User: The target is a head-tail adaptor protein from Eubacteriales.

Target sequence: MLGNPELERALLEQTYDGVMTVTGASKQEVGGETVVTPDAVLHENIPCALSFSGTPDSKTDANSGQISYQATIYCAPDLTVPAGCRIAVQQYGATYRLKYSGESAVYPTHQQLSAVREERV

Starting nanobody sequence: EVQLLESGGGLVQPGGSLRLSCAASGFTFSDYDMSWVRQAPGKGPEWVSGIDDSGVLAYYADSVKGRFTISRDNSKNTLYLQMNSLRAEDTAVYYCARTNGYIINDLNSIDYRGQGTLVTVSS

In silico complex, binder last:
């Protein structure tokens, strides 16, 4: 009885110290009309783990000293997250604003969302 | 140039309420997350609350959750902080702050703040 996905998922989820909120476009029918809410809360209070790759070093950015982040968000495998939505993650006392690229890898126990920090002009 | 002008501070008794306003100019207000930061006498600055550029998501320090409500009106370039159930420990200068970074509740993500408005909570 090796490889119990439900037990493995439960153990993995105990490592999730973050909480995420997903916002993006939502469509619903009201009185026979389609209403689009462009900044609706799609998912709220979702356990997750946020991890950064390519460890940031603000002093190695050639042009500005800005930190460049590529992020991976680990969360439940059955959650539907639309491409281009915004994700706010609260983890270890910080609140991160990220944008979901639309790329994910889905496994029986979790999925991995590829995200970037949301840039300002 | 970026300007942030706070108003609405004053003297209030414990349990009372105040509403702070911040008029923003010199930048496209609706492109930026905004925050309130306070500094009590003899203490360092403390992040109080933040709100995303659209006004949909709001965030609060644990010390003010349930008592304070941040909001914004992007058509008026104005940020607000409704402060209810005020306590003596809320006495501070309150600063309107523009956030330019991906960590909303990090004081290092603030690139501009106003002169502040004093809130005094005393019997």
């Amino acid at each position: 009885m090796l490889g119990n996905p439900e037990l493995e998922r439960a153990l993995l989820e105990q490592t999730y110290d973050g909480v995420m909120t997903v916002t993006g476009a939502s469509k619903q029918e009201v009185g026979g009309e389609t209403v689009v809410t462009p900044d609706a809360v799609l998912h709220e209070n979702i356990p997750c783990a946020l991890s950064f790759s390519g460890t940031p070093d603000s002093k190695t950015d050639a042009n500005s000293g800005q930190i460049s982040y590529q992020a991976t968000i680990y969360c439940a495998p059955d959650l539907t997250v639309p491409a281009g939505c915004r994700i706010a993650v609260q983890q270890y006392g910080a609140t991160y604003r990220l944008k979901y690229s639309g790329e994910s890898a889905v496994y029986p126990t979790h999925q991995q969302l590829s995200a970037v920090r949301e840039e300002r002009v | 140039e970026v300007q942030l002008l706070e108003s609405g501070g004053g003297l209030v008794q414990p349990g009372g309420s105040l509403r702070l306003s911040c008029a923003a100019s010199g930048f496209t207000f609706s492109d930026y997350d905004m925050s309130w930061v306070r500094q009590a006498p003899g203490k360092g600055p403390e992040w109080v609350s933040g709100i995303d550029d659209s006004g949909v998501l709001a965030y609060y320090a644990d010390s003010v959750k349930g008592r304070f409500t941040i909001s914004r009106d992007n058509s008026k370039n104005t940020l607000y902080l409704q402060m209810n159930s005020l306590r003596a420990e809320d006495t501070a200068v309150y600063y309107c702050a523009r956030t330019n970074g991906y960590i909303i509740n990090d004081l290092n993500s603030i690139d501009y703040r106003g002169q502040g408005t004093l809130v005094t909570v005393s019997s």

All structures and outcomes here come from comparing computed models, not from measurements. What happens with Y to R at position 59 of the binder?

Expert: Predicted affinity falls sharply, so the starting design remains the reference, the best design so far. Binder Y59, in CDR2, rests against target T95, while the arginine variant has no reliable placement. A flexible, charged side chain may be a poor replacement for a ring here.

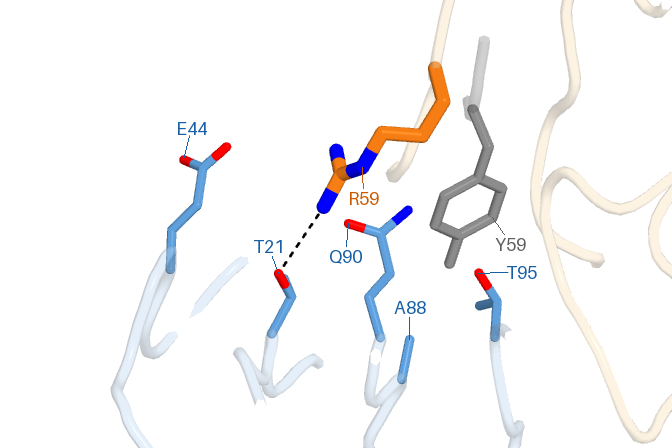
Y to R at position 59 near target Q90 and T95, with the old side chain gray, the new one orange and target residues blue. In every panel, a dashed line is a polar contact in that particular model; the text goes by what most predictions agree on, which may be fewer bonds.

User: What about Y to E at position 102?

Expert: This variant is expected to be a much weaker binder and is dropped. In CDR3, Y102 lies against target F52, Y96 and R117 and forms a backbone hydrogen bond with target R97. With glutamate the binding arrangement is uncertain, plausibly because a small acid cannot cover that partly aromatic patch.

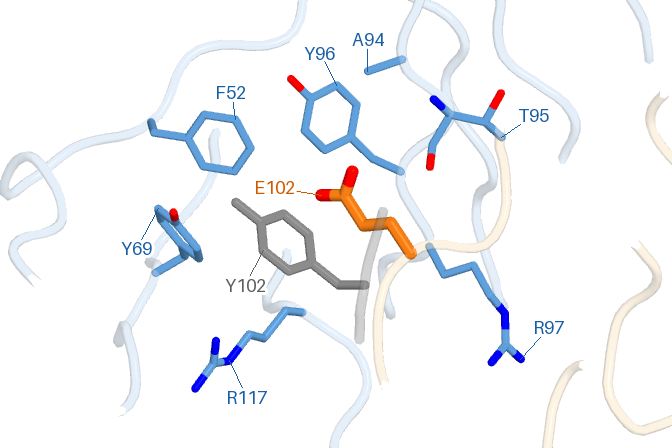
Y to E at position 102, overlaid on the reference pose, with target F52, Y96 and R117.

User: And T to I at position 99?

Expert: Predicted affinity rises, and this variant becomes the reference. Neither side chain at this CDR3 position touches the target consistently, but binder Y32 now meets target R120, and binder D52 meets target R97. The effect may be indirect, with isoleucine helping to position the loops.

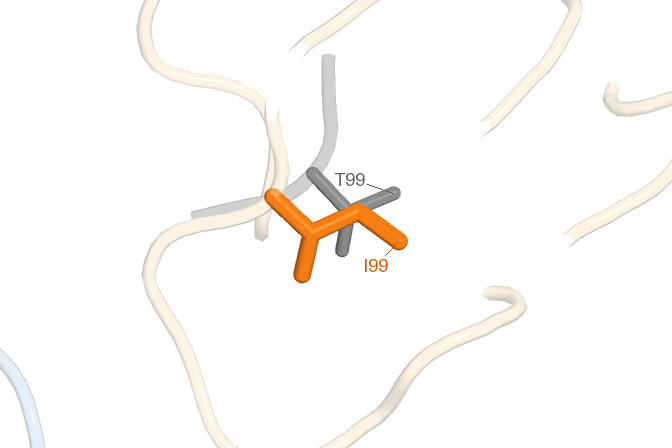
T to I at position 99, with no target residue close enough to draw.

User: What does I to F at position 104 do?

Expert: It is predicted to destabilize the complex greatly, so I104 stays. This CDR3 residue pairs its backbone with target T95 and leans on target R97. The variant cannot be placed with confidence, perhaps because a rigid ring fits less well than a compact, branched side chain.

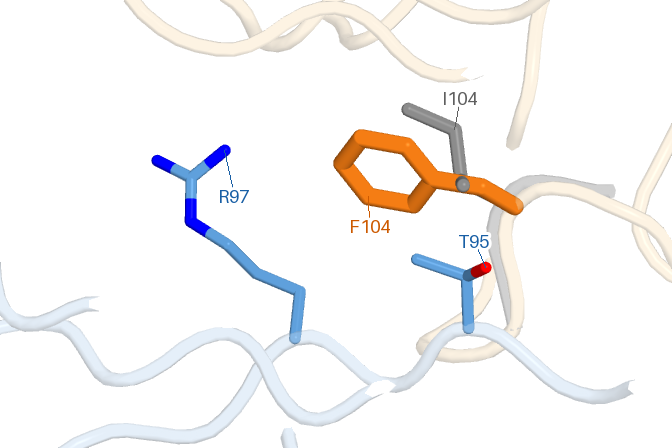
I to F at position 104, beside target T95 and R97.

User: Suppose I to F at position 104 comes with N to D at position 105?

Expert: The variant is predicted to bind far more weakly, and neither substitution is kept. Binder N105 hydrogen-bonds to the backbone of target G93 and T95 and touches target A94. Aspartate lacks its amide donor, but no dependable pose emerges to show the consequence. Since phenylalanine alone already costs so much, the aspartate's share is unknown.

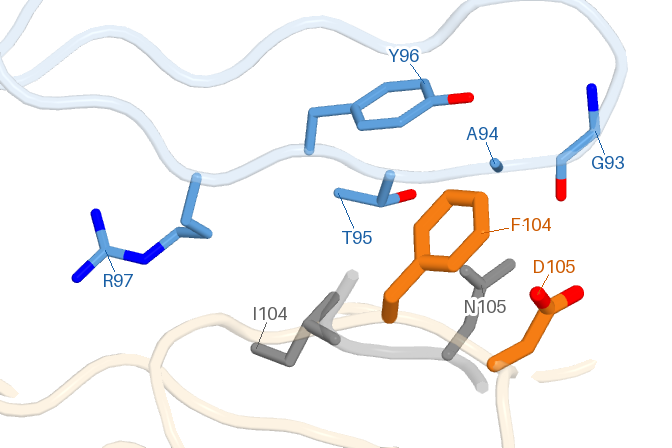
I to F at position 104 and N to D at position 105, overlaid on the reference pose, with target G93, T95 and R97.

User: How about D to E at position 53 with I to W at position 103?

Expert: Predicted affinity drops steeply, leaving the reference unchanged. Binder D53, in CDR2, forms salt bridges with target R86 and R97, while I103, in CDR3, sits against target Y96. Both replacements are larger and might crowd the interface, but the variant's placement is uncertain and their effects cannot be separated.

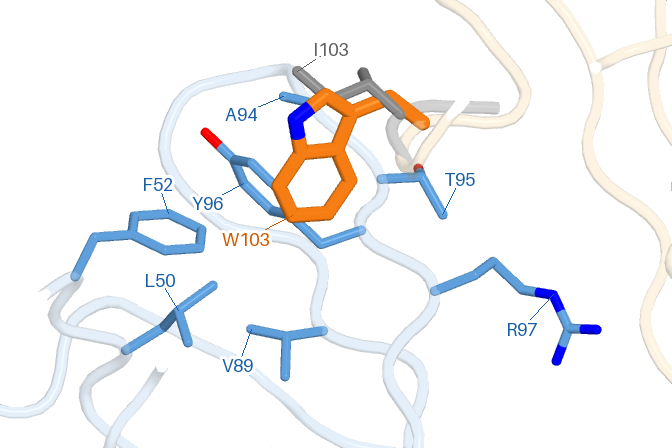
I to W at position 103, overlaid on the reference pose, with target F52 and Y96.

User: What follows from Y to W at position 59?

Expert: The variant is predicted to bind more tightly and becomes the reference, carrying I99 and W59. Tryptophan keeps the tyrosine's contacts with target Q90 and T95 and also reaches target R97, although binder D52 loses its packing there. Together with the arginine result, this suggests the site favors a broad aromatic surface.

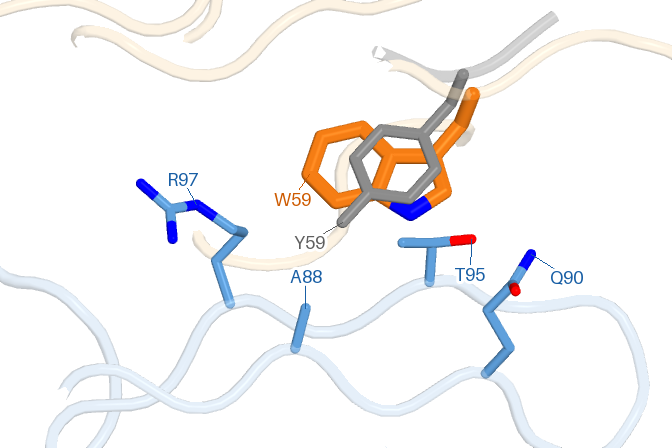
Y to W at position 59, with target Q90, T95 and R97.

User: And Y to F at position 32?

Expert: Predicted affinity is essentially unchanged, so the reference keeps Y32. Either ring at this CDR1 position lies against target R120, which suggests the hydroxyl adds little.

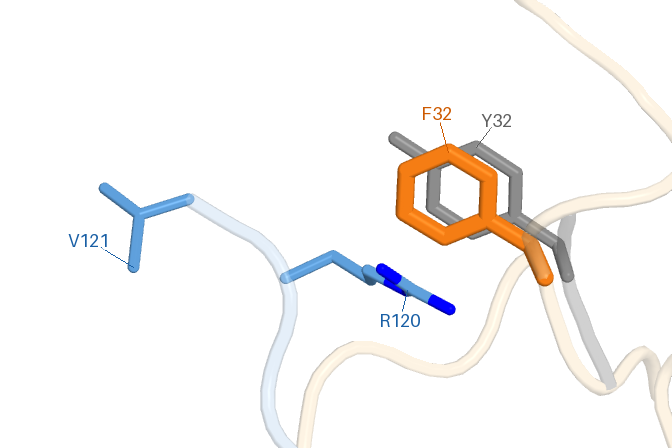
Y to F at position 32, near target R120 and V121.

User: What about V to W at position 56?

Expert: This is expected to be a weaker binder, and V56 stays. In CDR2, valine touches target D39. Tryptophan keeps that contact and adds a hydrogen bond to the same residue's backbone, so the contacts do not explain the decline.

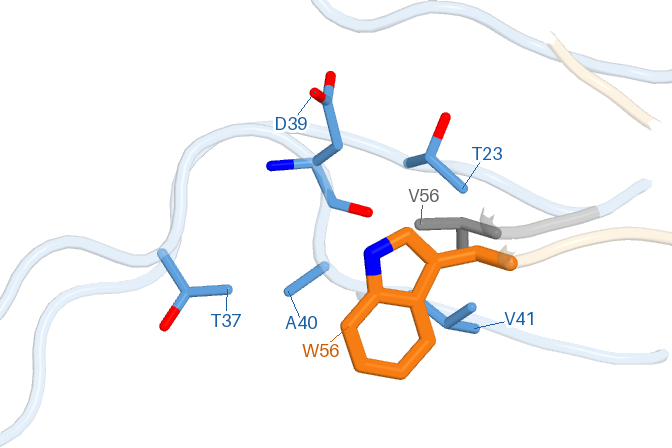
V to W at position 56, near target T23, D39 and V41.

User: What does I to F at position 104 do in the present reference?

Expert: Predicted affinity again falls a long way, and isoleucine is retained. This time phenylalanine preserves the backbone bond to target T95 and the packing against target T95 and R97, while binder W59 gains target A88. These contacts leave the loss unexplained, but its recurrence suggests that side-chain shape matters here.

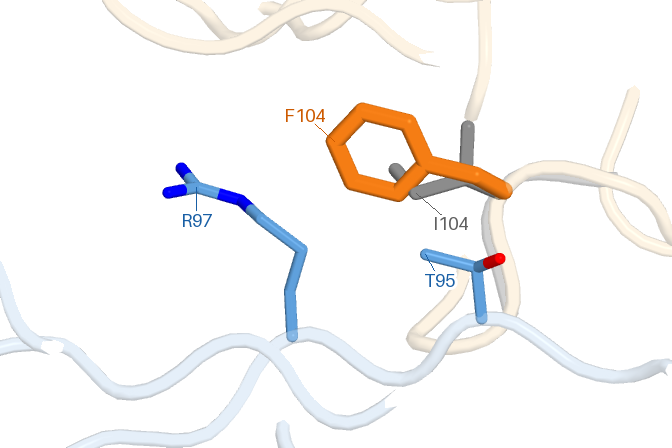
I to F at position 104, with target T95 and R97.

User: And I to Q at position 103?

Expert: The variant is predicted to bind more weakly and is set aside. Glutamine still touches target Y96 and adds target A94, while binder D52 and W59 gain packing against target R97 and A88, respectively. A nonpolar side chain may suit the neighboring aromatic ring better than an amide, which is costly to remove from water.

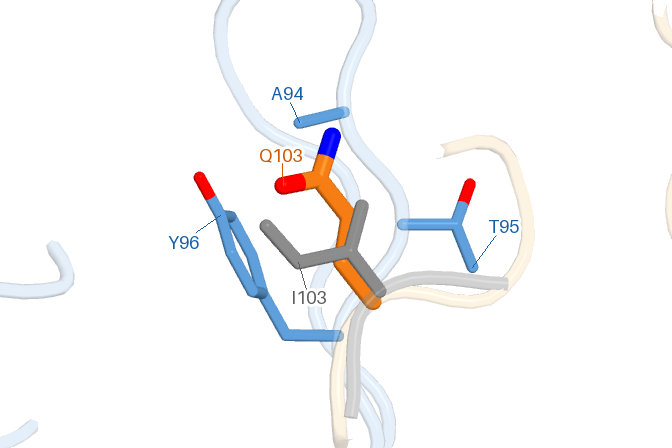
I to Q at position 103, beside target A94 and Y96.

User: How does D to N at position 53 fare?

Expert: Predicted affinity holds about level, and D53 remains. Its salt bridges with target R86 and R97 give way to a hydrogen bond with R97, so a neutral polar group appears sufficient.

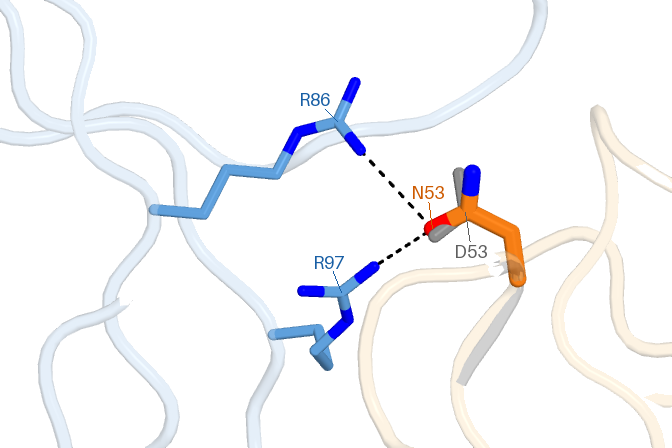
D to N at position 53, with target R86 and R97.

User: What about D to S at position 52 with G to S at position 101?

Expert: Together they are predicted to stabilize the complex, and both enter the reference. In CDR2, S52 only grazes target R97, where aspartate makes a salt bridge. In CDR3, S101 hydrogen-bonds to target E119, where glycine has no consistent contact.

Nearby, binder S54 gains a hydrogen bond to target D39, and binder N100 pairs its backbone with target R120. Binder D53 loses its bridge to target R86 and approaches the like-charged target D39, while binder V56 and W59 lose packing against target D39 and Q90, respectively. The new hydrogen bonds may outweigh these costs, but neither substitution can be credited alone.

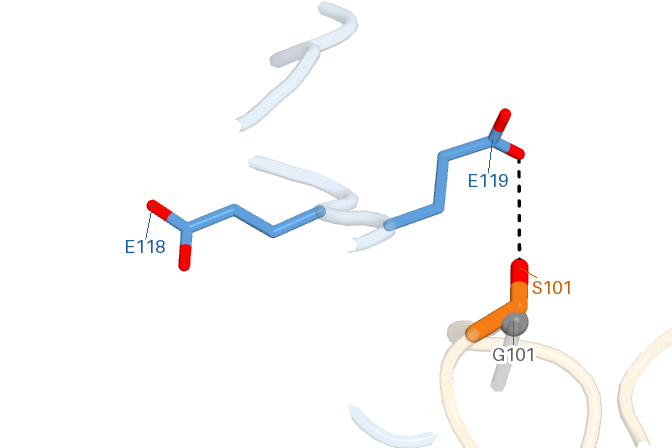
G to S at position 101, near target E118 and E119.

User: What happens with D to L at position 33?

Expert: A much weaker binder is expected, so D33 is kept. This CDR1 aspartate forms a salt bridge with target R97, and the leucine variant has no trustworthy pose. Leucine cannot offset the arginine's charge, which probably accounts for the loss.

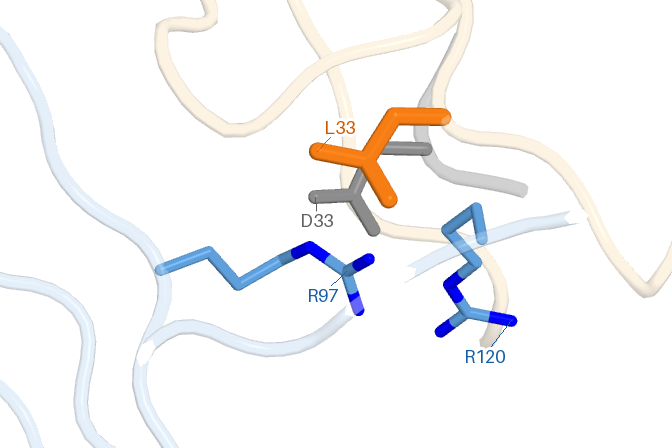
D to L at position 33, with target R97 and R120.

User: And S to D at position 52 with I to W at position 103?

Expert: The pair is predicted to destabilize the complex severely and is not carried forward. In the reference, binder S52 brushes target R97 and binder I103 rests on target Y96, but the variant's contacts are uncertain. Earlier references tolerate D52, and both variants containing W103 fare badly, so tryptophan's bulk is the likelier cause, though it is never tested alone.

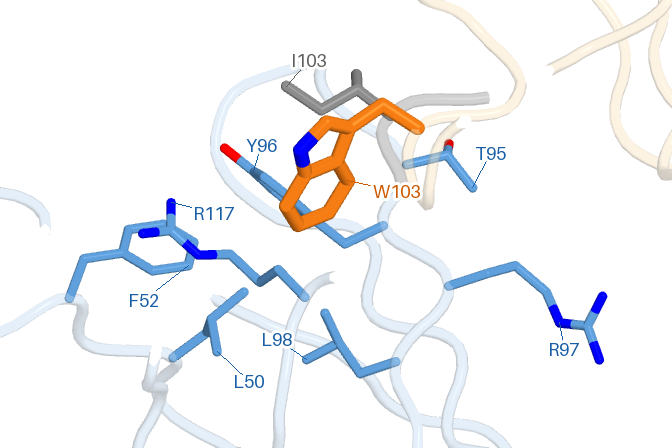
I to W at position 103, overlaid on the reference pose, with target F52, Y96 and L98.

User: What does D to E at position 31 do?

Expert: It makes no appreciable difference to predicted affinity, and the reference stands. In CDR1, D31 only skims target R120. E31 makes a hydrogen bond to it involving the backbone, with no evident benefit.

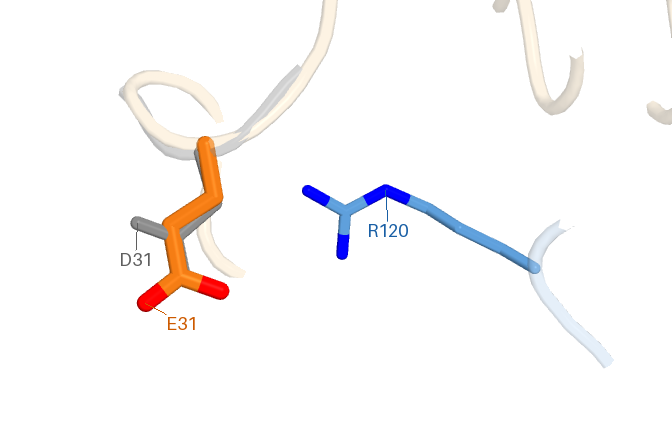
D to E at position 31, beside target R120.

User: How about Y to F at both positions 32 and 102?

Expert: The variant is predicted to bind about as tightly, so both tyrosines stay. Binder F32 loses a hydrogen bond to target R120 but still lies against it. Binder F102 keeps target Y96, R117 and the backbone bond to R97, trading target Y69 for F52, L98 and E119. Binder D53 regains its bridge to target R86, while binder N100 loses its backbone bond to target R120. The rings seem to matter more than their hydroxyls.

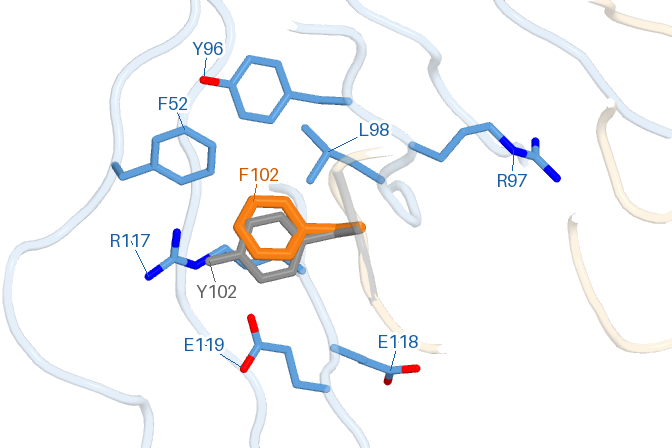
Y to F at position 102, with target F52, Y96, L98 and R117.

User: And V to I at position 56?

Expert: Predicted affinity stays much the same, and valine is kept. V56 makes only glancing contact with target T23, D39, A40 and V41, and isoleucine brushes all of these but A40. The extra carbon apparently finds little to fill.

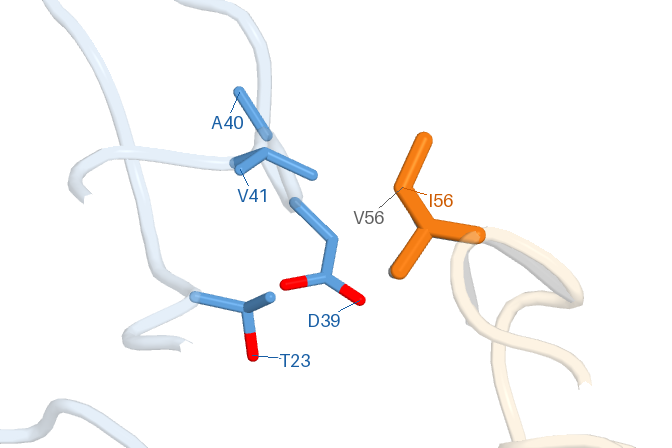
V to I at position 56, near target T23, D39, A40 and V41.

User: Which design is best overall, and what does this target want from a binder?

Expert: The best design combines D to S at position 52, Y to W at position 59, T to I at position 99 and G to S at position 101. It is expected to be a much stronger binder than the starting design, and its interface is modelled with confidence.

Final sequence: EVQLLESGGGLVQPGGSLRLSCAASGFTFSDYDMSWVRQAPGKGPEWVSGISDSGVLAWYADSVKGRFTISRDNSKNTLYLQMNSLRAEDTAVYYCARINSYIINDLNSIDYRGQGTLVTVSS

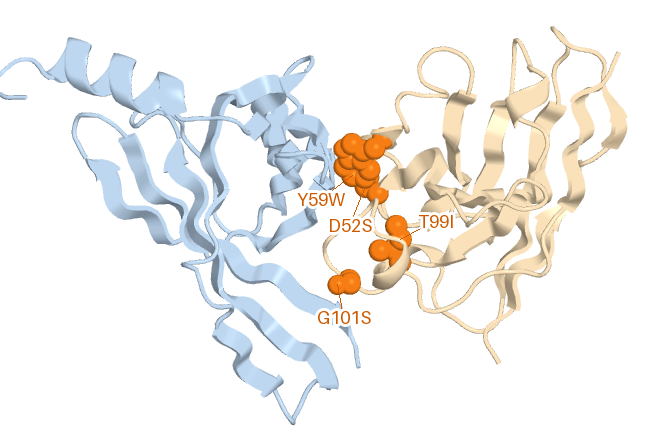
The whole final complex, with the target pale blue, the binder pale orange and side chains that differ from the start as orange spheres.

The predictions favor a CDR3 that runs along the target strand from T95 to R97, held by backbone hydrogen bonds from binder positions 102 and 104, with binder N105 bonding to target G93 and T95. They favor an aromatic ring at 102 and isoleucine at 103 and 104. Around target R97, the preferred binder residues are aspartate at 33, tryptophan at 59 and either aspartate or asparagine at 53. Tyrosine or phenylalanine at binder position 32 suits target R120. Isoleucine at 99 seems to help indirectly, and the serines at 52 and 101 are supported only as a pair.

In the binder, the predictions disfavor arginine at 59, glutamate at 102, leucine at 33, glutamine at 103, and large rings at 56, 104 and probably 103. Extra contacts alone do not ensure higher predicted affinity, so each side chain should match the shape and polarity of its site.